User: How does an antibody grip a surface where acidic and basic side chains sit among exposed aromatic and aliphatic ones? The target is a DNA-binding helix-turn-helix protein from Pseudomonadota, and the binder is an Fv.

Target: MENIVIAFGKVIRQLRKERKLSQEQLGFEADLQRIYVSKLELGQQQPSLTTIFKLANGLQCSASELIQQTEEINRGENK

Starting Fv: VH: EVQLVQSGAEVKKPGASVKVSCKASGYTFTRYVMHWVRQAPGQGLEWIGGINADDLRTFYRRKFQGRVTMTADTSTSTVYMELSSLRSEDTAVYYCARTSSKDSGGWGYWGQGTLVTVSS VL: DVQVTQSPSSLSASVGDRVTITCRSSQSPRYEDGISGVSWYLHKPGKAPQLLIYETSKRASGVPDRFSGSGSGTDFTLTISSLQPEDFATYYCQQDFERLQTFGQGTKVEIK

Reply: It has to cover the nonpolar groups while finding partners for the polar groups it buries. All structures and binding effects here come from computer modelling rather than measurement. Binder residues are marked VH or VL and numbered sequentially along each chain. Each mutant is built on and compared with the incumbent, the best design so far.

User: VH Val33 rests against target Glu24, Gln25 and Phe28, VH Asn52 hydrogen-bonds to target Gln25 and Glu29, and VL Asp33 to target Ser48 and Thr51. Does VH Val33Ile/Asn52Ser with VL Asp33Tyr compromise binding?

Reply: Yes, predicted binding is severely compromised, and the starting design stays. The mutant has no reliably modelled pose, so contacts cannot explain the loss, and no single swap can be blamed.

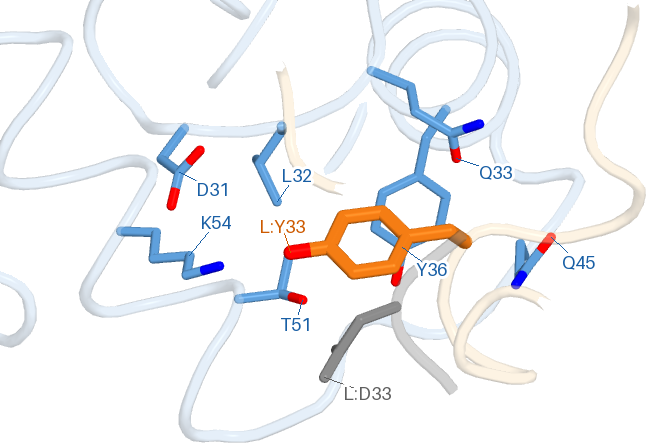
VL Asp33Tyr overlaid on the incumbent's pose, with the old side chain gray, the new one orange and target residues, including Tyr36 and Thr51, blue. Dashes in these pictures mark polar contacts in a single prediction; a bond that most other predictions lack is treated as absent in the text.

User: VH Gly50 grazes target Phe28, and VL Asp96 hydrogen-bonds to target Gln33. Rate VH Gly50Lys with VL Asp96Tyr.

Reply: Most likely harmful to predicted binding, so both are dropped. The pose is uncertain, though either larger side chain might crowd the interface.

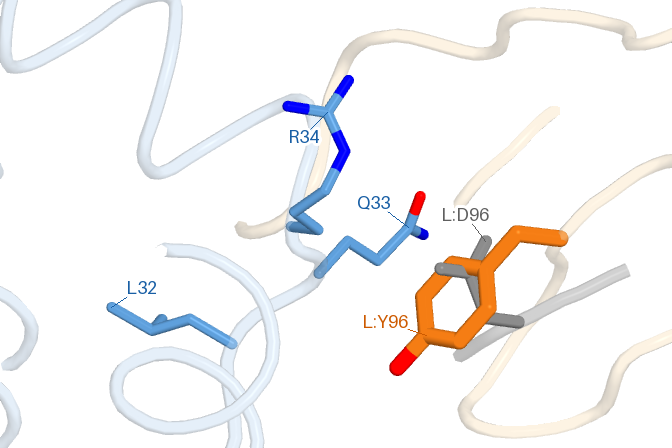
VL Asp96Tyr with target Leu32, Gln33 and Arg34.

User: VH Asp54 only brushes target Leu21 and Gln25. Does Asp54Leu weaken or strengthen binding?

Reply: It strengthens predicted binding, and this mutant becomes the incumbent. The leucine lies against target Lys20 and Leu21, probably because lysine's hydrocarbon stem and a neighbouring leucine suit a nonpolar partner. Elsewhere, VL Tyr31 replaces VL Ile35 against target Tyr36, and VH Arg31 stops packing against target Lys20.

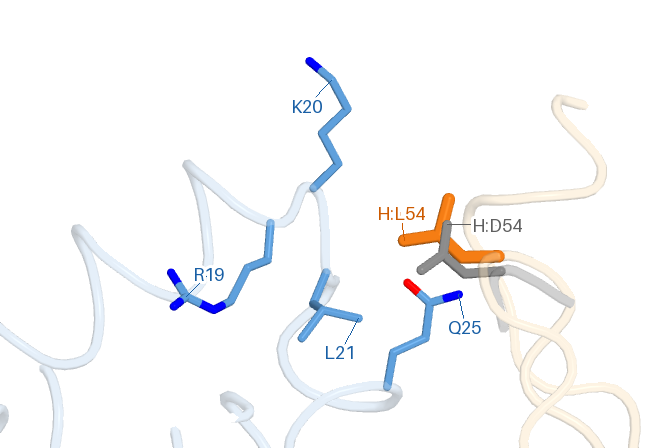
VH Asp54Leu with target Arg19, Lys20, Leu21 and Gln25.

User: The backbone of VH Asp103 hydrogen-bonds to target Arg34. Predict the effect of Asp103Trp on complex formation.

Reply: It is predicted to be strongly disfavoured, and the incumbent stays. No dependable pose emerges to show why. The loop may not accommodate an indole, or may miss the negative charge.

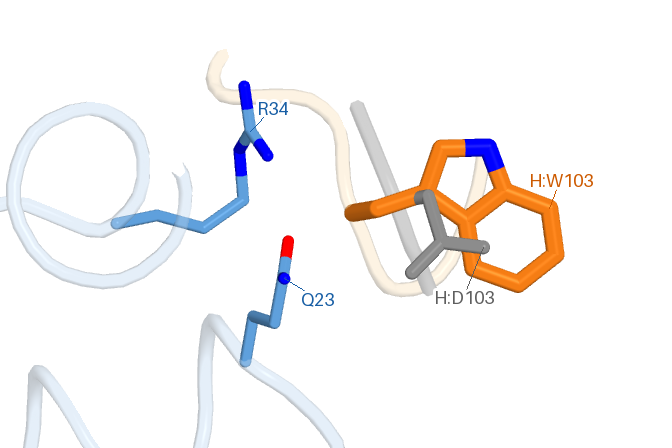
VH Asp103Trp overlaid on the incumbent's pose, with target Gln23 and Arg34.

User: VL Asp96 sits against target Gln33 and bonds to it through the backbone. How does Asp96Ser alter the interaction?

Reply: The predicted interaction is enhanced, and the swap is kept. Serine still touches target Gln33, while VL Glu32 gains contacts with target Tyr36 and Thr51. VL Tyr31 leaves that tyrosine, and VH Asp103 loses its bond to target Arg34. A small, neutral polar group may be easier to bury here than a carboxylate.

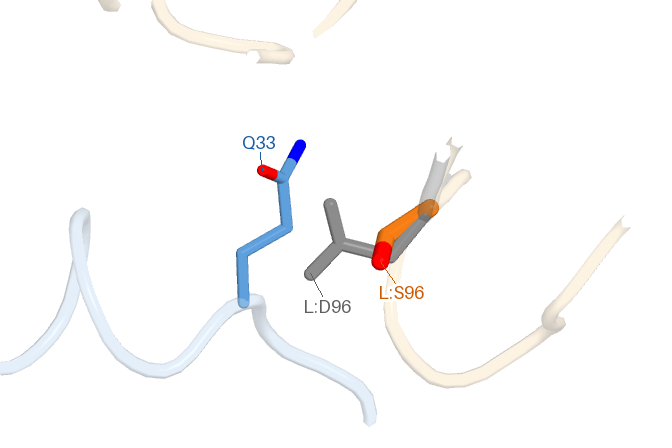
VL Asp96Ser with target Gln33.

User: VH Asp55 lies near target Glu29, acid beside acid. Does Asp55Ser compromise binding?

Reply: No, it is predicted to roughly match the incumbent, and is not adopted. Serine replaces the repulsion with a hydrogen bond to target Glu29. The contacts do not explain why that brings no clear gain.

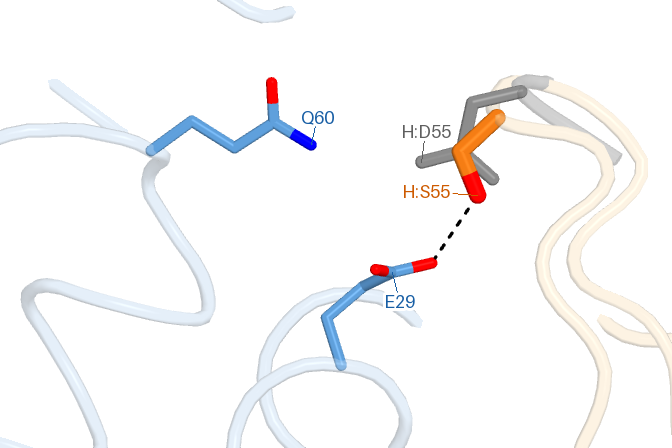
VH Asp55Ser with target Glu29 and Gln60.

User: VH Asn52 bonds to target Gln25 and Glu29 and, like VH Phe59, leans on target Phe28. VL Glu98 touches target Asp31. Rate VH Asn52His/Phe59Glu with VL Glu98Arg.

Reply: Most likely very harmful to predicted binding, so none is kept. No trustworthy pose results. Disrupting the asparagine's hydrogen bonds is a plausible cause, since the earlier mutant that replaces it also fares badly, but neither isolates it.

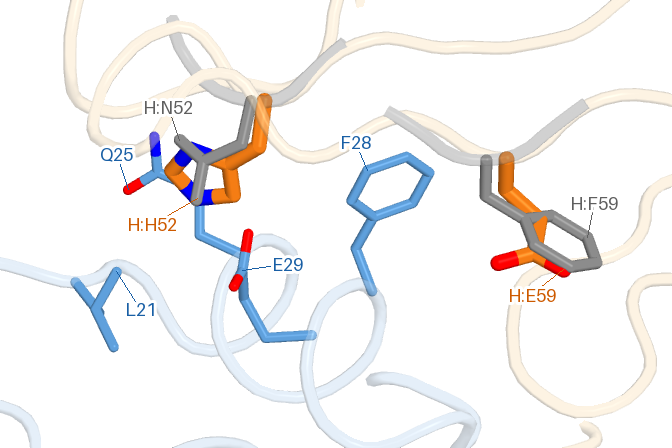
VH Asn52His/Phe59Glu overlaid on the incumbent's pose, with target Gln25, Phe28 and Glu29.

User: VH Ile51 skims target Phe28, and VL Asp33 rests on target Tyr36. Does VH Ile51Phe with VL Asp33Trp weaken or strengthen binding?

Reply: It weakens predicted binding, and the incumbent stands. The phenylalanine gains no contact, while the tryptophan leaves target Tyr36 and only grazes target Gln33, Lys39 and Gln45. VL Glu32 also loses hydrogen bonds to target Ser48 and Thr51. The indole may unsettle this loop, although the VH swap could contribute.

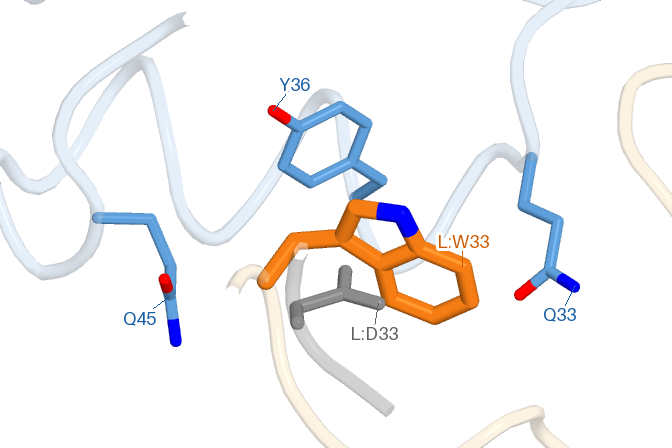
VL Asp33Trp with target Gln33, Tyr36 and Gln45.

User: VH Lys102 now has no stable contact, and VH Gly105 hardly reaches target Arg34. Predict the effect of Lys102Pro/Gly105Asp.

Reply: Complex formation is predicted to be favoured, and both swaps carry forward. VH Asp105 forms a salt bridge with target Arg34, and VH Asp103 regains its backbone bond to that arginine. The proline lightly touches target Ser22, Gln23, Glu24 and Arg34. Charge pairing is a likely reason, but stiffening the loop or removing the lysine may matter too.

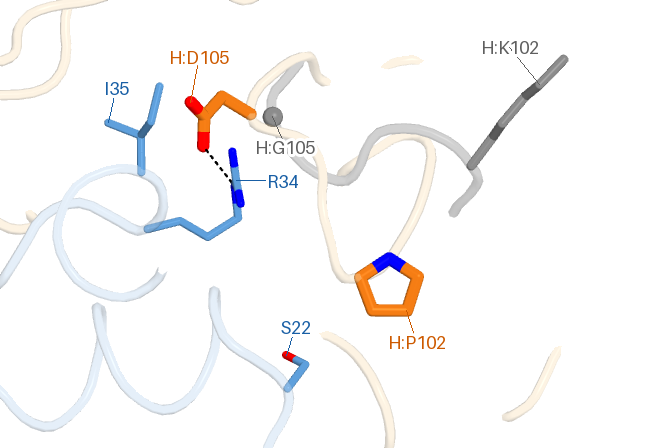
VH Lys102Pro/Gly105Asp, the old binder overlaid on the new pose, with target Ser22, Arg34 and Ile35.

User: VH Asp55 still faces target Glu29, and VL Gly34 and Gly37 make no lasting contact. How does VH Asp55Ser with VL Gly34Gln/Gly37Val alter the interaction?

Reply: The modelled interaction is enhanced, making this the incumbent. The serine bonds to target Glu29, the glutamine brushes target Gln33, and the valine meets target Ile35. VL Asp33 gains hydrogen bonds to target Tyr36, Ser48 and Thr51, while VH Leu54 slips off target Leu21. Since the serine alone is neutral in an earlier background, the VL swaps probably matter, perhaps through nonpolar packing and a less flexible loop.

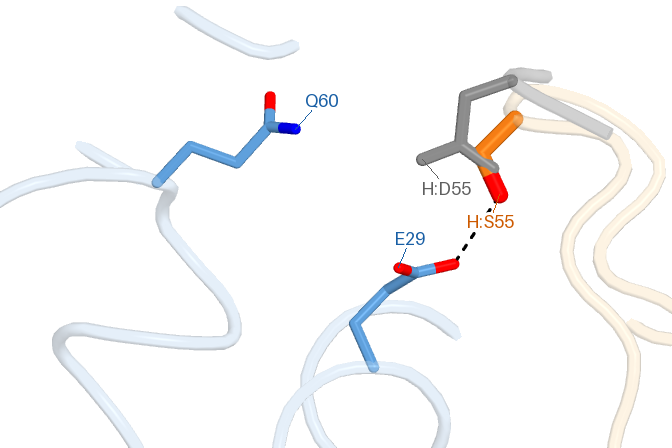
VH Asp55Ser beside target Glu29 and Gln60.

User: VL Asp33 holds those hydrogen bonds, and VL Gln34 just reaches target Gln33. Does Asp33Tyr/Gln34Tyr compromise binding?

Reply: No, predicted binding is about equal, and the incumbent remains. VL Tyr33 lies against target Leu32, Tyr36 and Lys54, and VL Tyr34 against target Gln33. Packing may compensate for the lost bonds. That casts suspicion on the VH swaps in the first mutant, though the background differs.

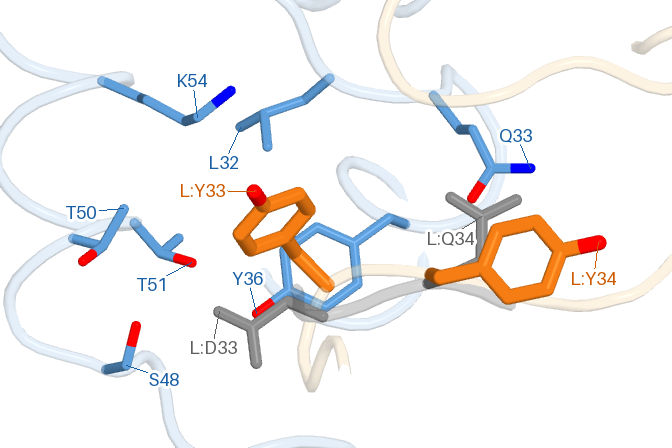
VL Asp33Tyr/Gln34Tyr with target Leu32, Gln33, Tyr36 and Lys54.

User: VH Phe59 contacts target Phe28. Rate Phe59Ser.

Reply: Most likely neutral for predicted binding, and it is not kept. Serine still touches target Phe28, and VH Arg57 now packs there too, possibly making up for the missing ring.

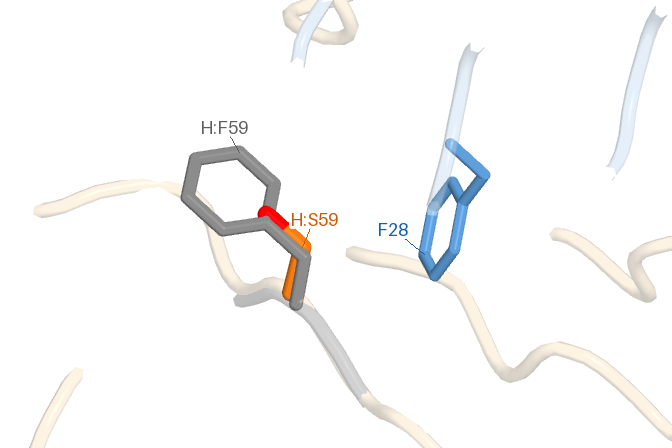
VH Phe59Ser with target Phe28.

User: VL Gln34 makes only glancing contact with target Gln33. Does Gln34Glu weaken or strengthen binding?

Reply: Neither; predicted binding is steady, and the glutamine stays. Glutamate packs against target Gln33 without evident benefit, suggesting that this position is tolerant.

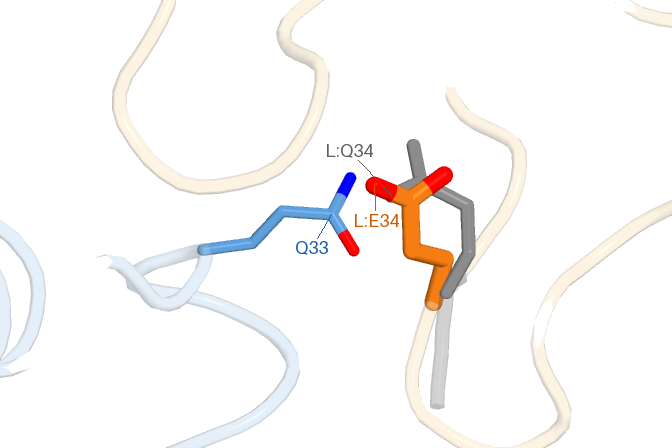
VL Gln34Glu with target Gln33.

User: VH Val33 fits against target Glu24, Gln25 and Phe28, and VH Gly50 grazes that ring. VL Glu98 touches target Asp31 and forms a salt bridge with target Lys54. Predict the effect of VH Val33Met/Gly50Met with VL Glu98Asp.

Reply: Complex formation is predicted to be disfavoured, so the incumbent holds. VH Met33 keeps the valine's partners and VH Met50 packs against target Phe28, but VL Asp98 loses contact. VH Thr99 also loses its bond to target Glu24, and VH Leu54 leaves target Lys20. The shorter acid may fall short of its partner, or the methionines may displace neighbours.

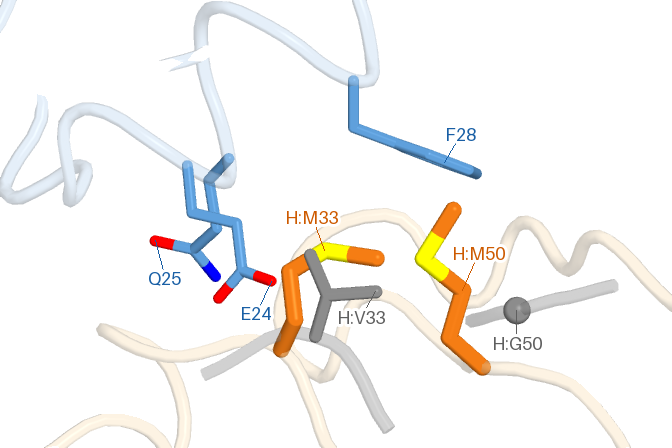
VH Val33Met/Gly50Met with target Glu24, Gln25 and Phe28.

User: VH Asp105 pairs with target Arg34. How does Asp105Glu alter the interaction?

Reply: It leaves the predicted interaction essentially unaltered, and aspartate stays. Glutamate keeps the salt bridge, packs against target Arg34 and Ile35, and bonds to the latter's backbone. The charge seems to count for more than the extra reach.

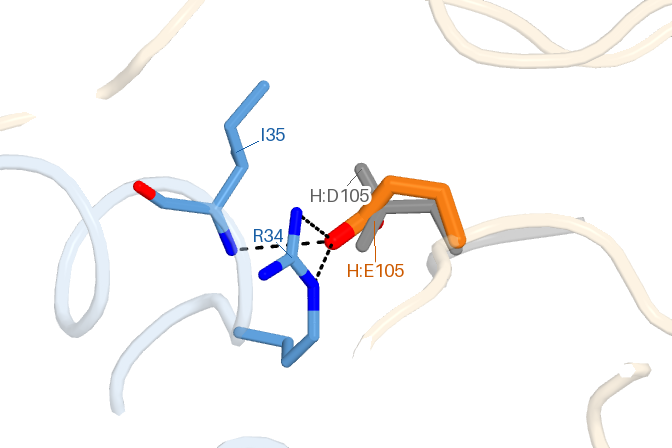
VH Asp105Glu with target Arg34 and Ile35.

User: Which design ranks highest overall?

Reply: The one carrying VH Asp54Leu/Asp55Ser/Lys102Pro/Gly105Asp and VL Gly34Gln/Gly37Val/Asp96Ser. Its predicted binding is far better than the starting design's, and its interface is modelled with confidence.

Its sequence: VH: EVQLVQSGAEVKKPGASVKVSCKASGYTFTRYVMHWVRQAPGQGLEWIGGINALSLRTFYRRKFQGRVTMTADTSTSTVYMELSSLRSEDTAVYYCARTSSPDSDGWGYWGQGTLVTVSS VL: DVQVTQSPSSLSASVGDRVTITCRSSQSPRYEDQISVVSWYLHKPGKAPQLLIYETSKRASGVPDRFSGSGSGTDFTLTISSLQPEDFATYYCQQSFERLQTFGQGTKVEIK

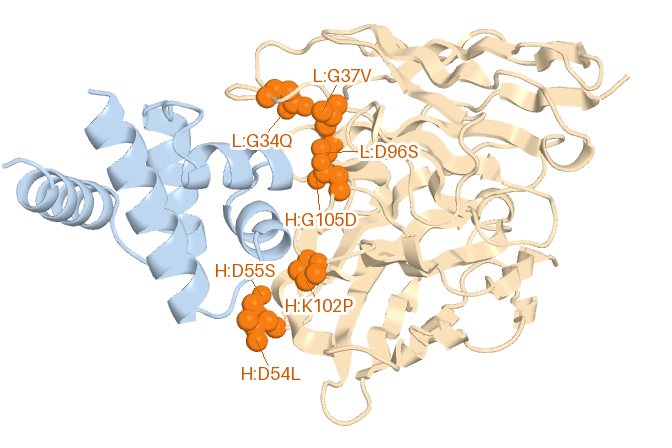
The whole final complex, target pale blue and binder pale orange, with side chains that differ from the start as orange spheres.

User: What does this target want from a binder?

Reply: The predictions favour compact packing and polar partners along target Glu24, Gln25, Phe28 and Glu29. VH Val33 supplies packing, VH His35, Asn52 and Thr99 supply hydrogen bonds, and VH Arg57 a salt bridge. They also favour opposite charges elsewhere: acids at VH 105 and VL 55 for target Arg34, VL Arg99 for target Asp31, and VL Glu98 for target Lys54.

The preferences isolated by single swaps are nonpolar leucine at VH 54, beside target Lys20, and small, neutral serine at VL 96, beside target Gln33. VL Val37 against target Ile35 has support only in combination. VH 59 and VL 34 appear permissive.

The predictions argue against tryptophan at VH 103. Less certainly, because the swaps come in groups, they discourage replacing VH Asn52 or VL Glu98, enlarging VH 33, VH 50 or VL 96, and placing tryptophan at VL 33.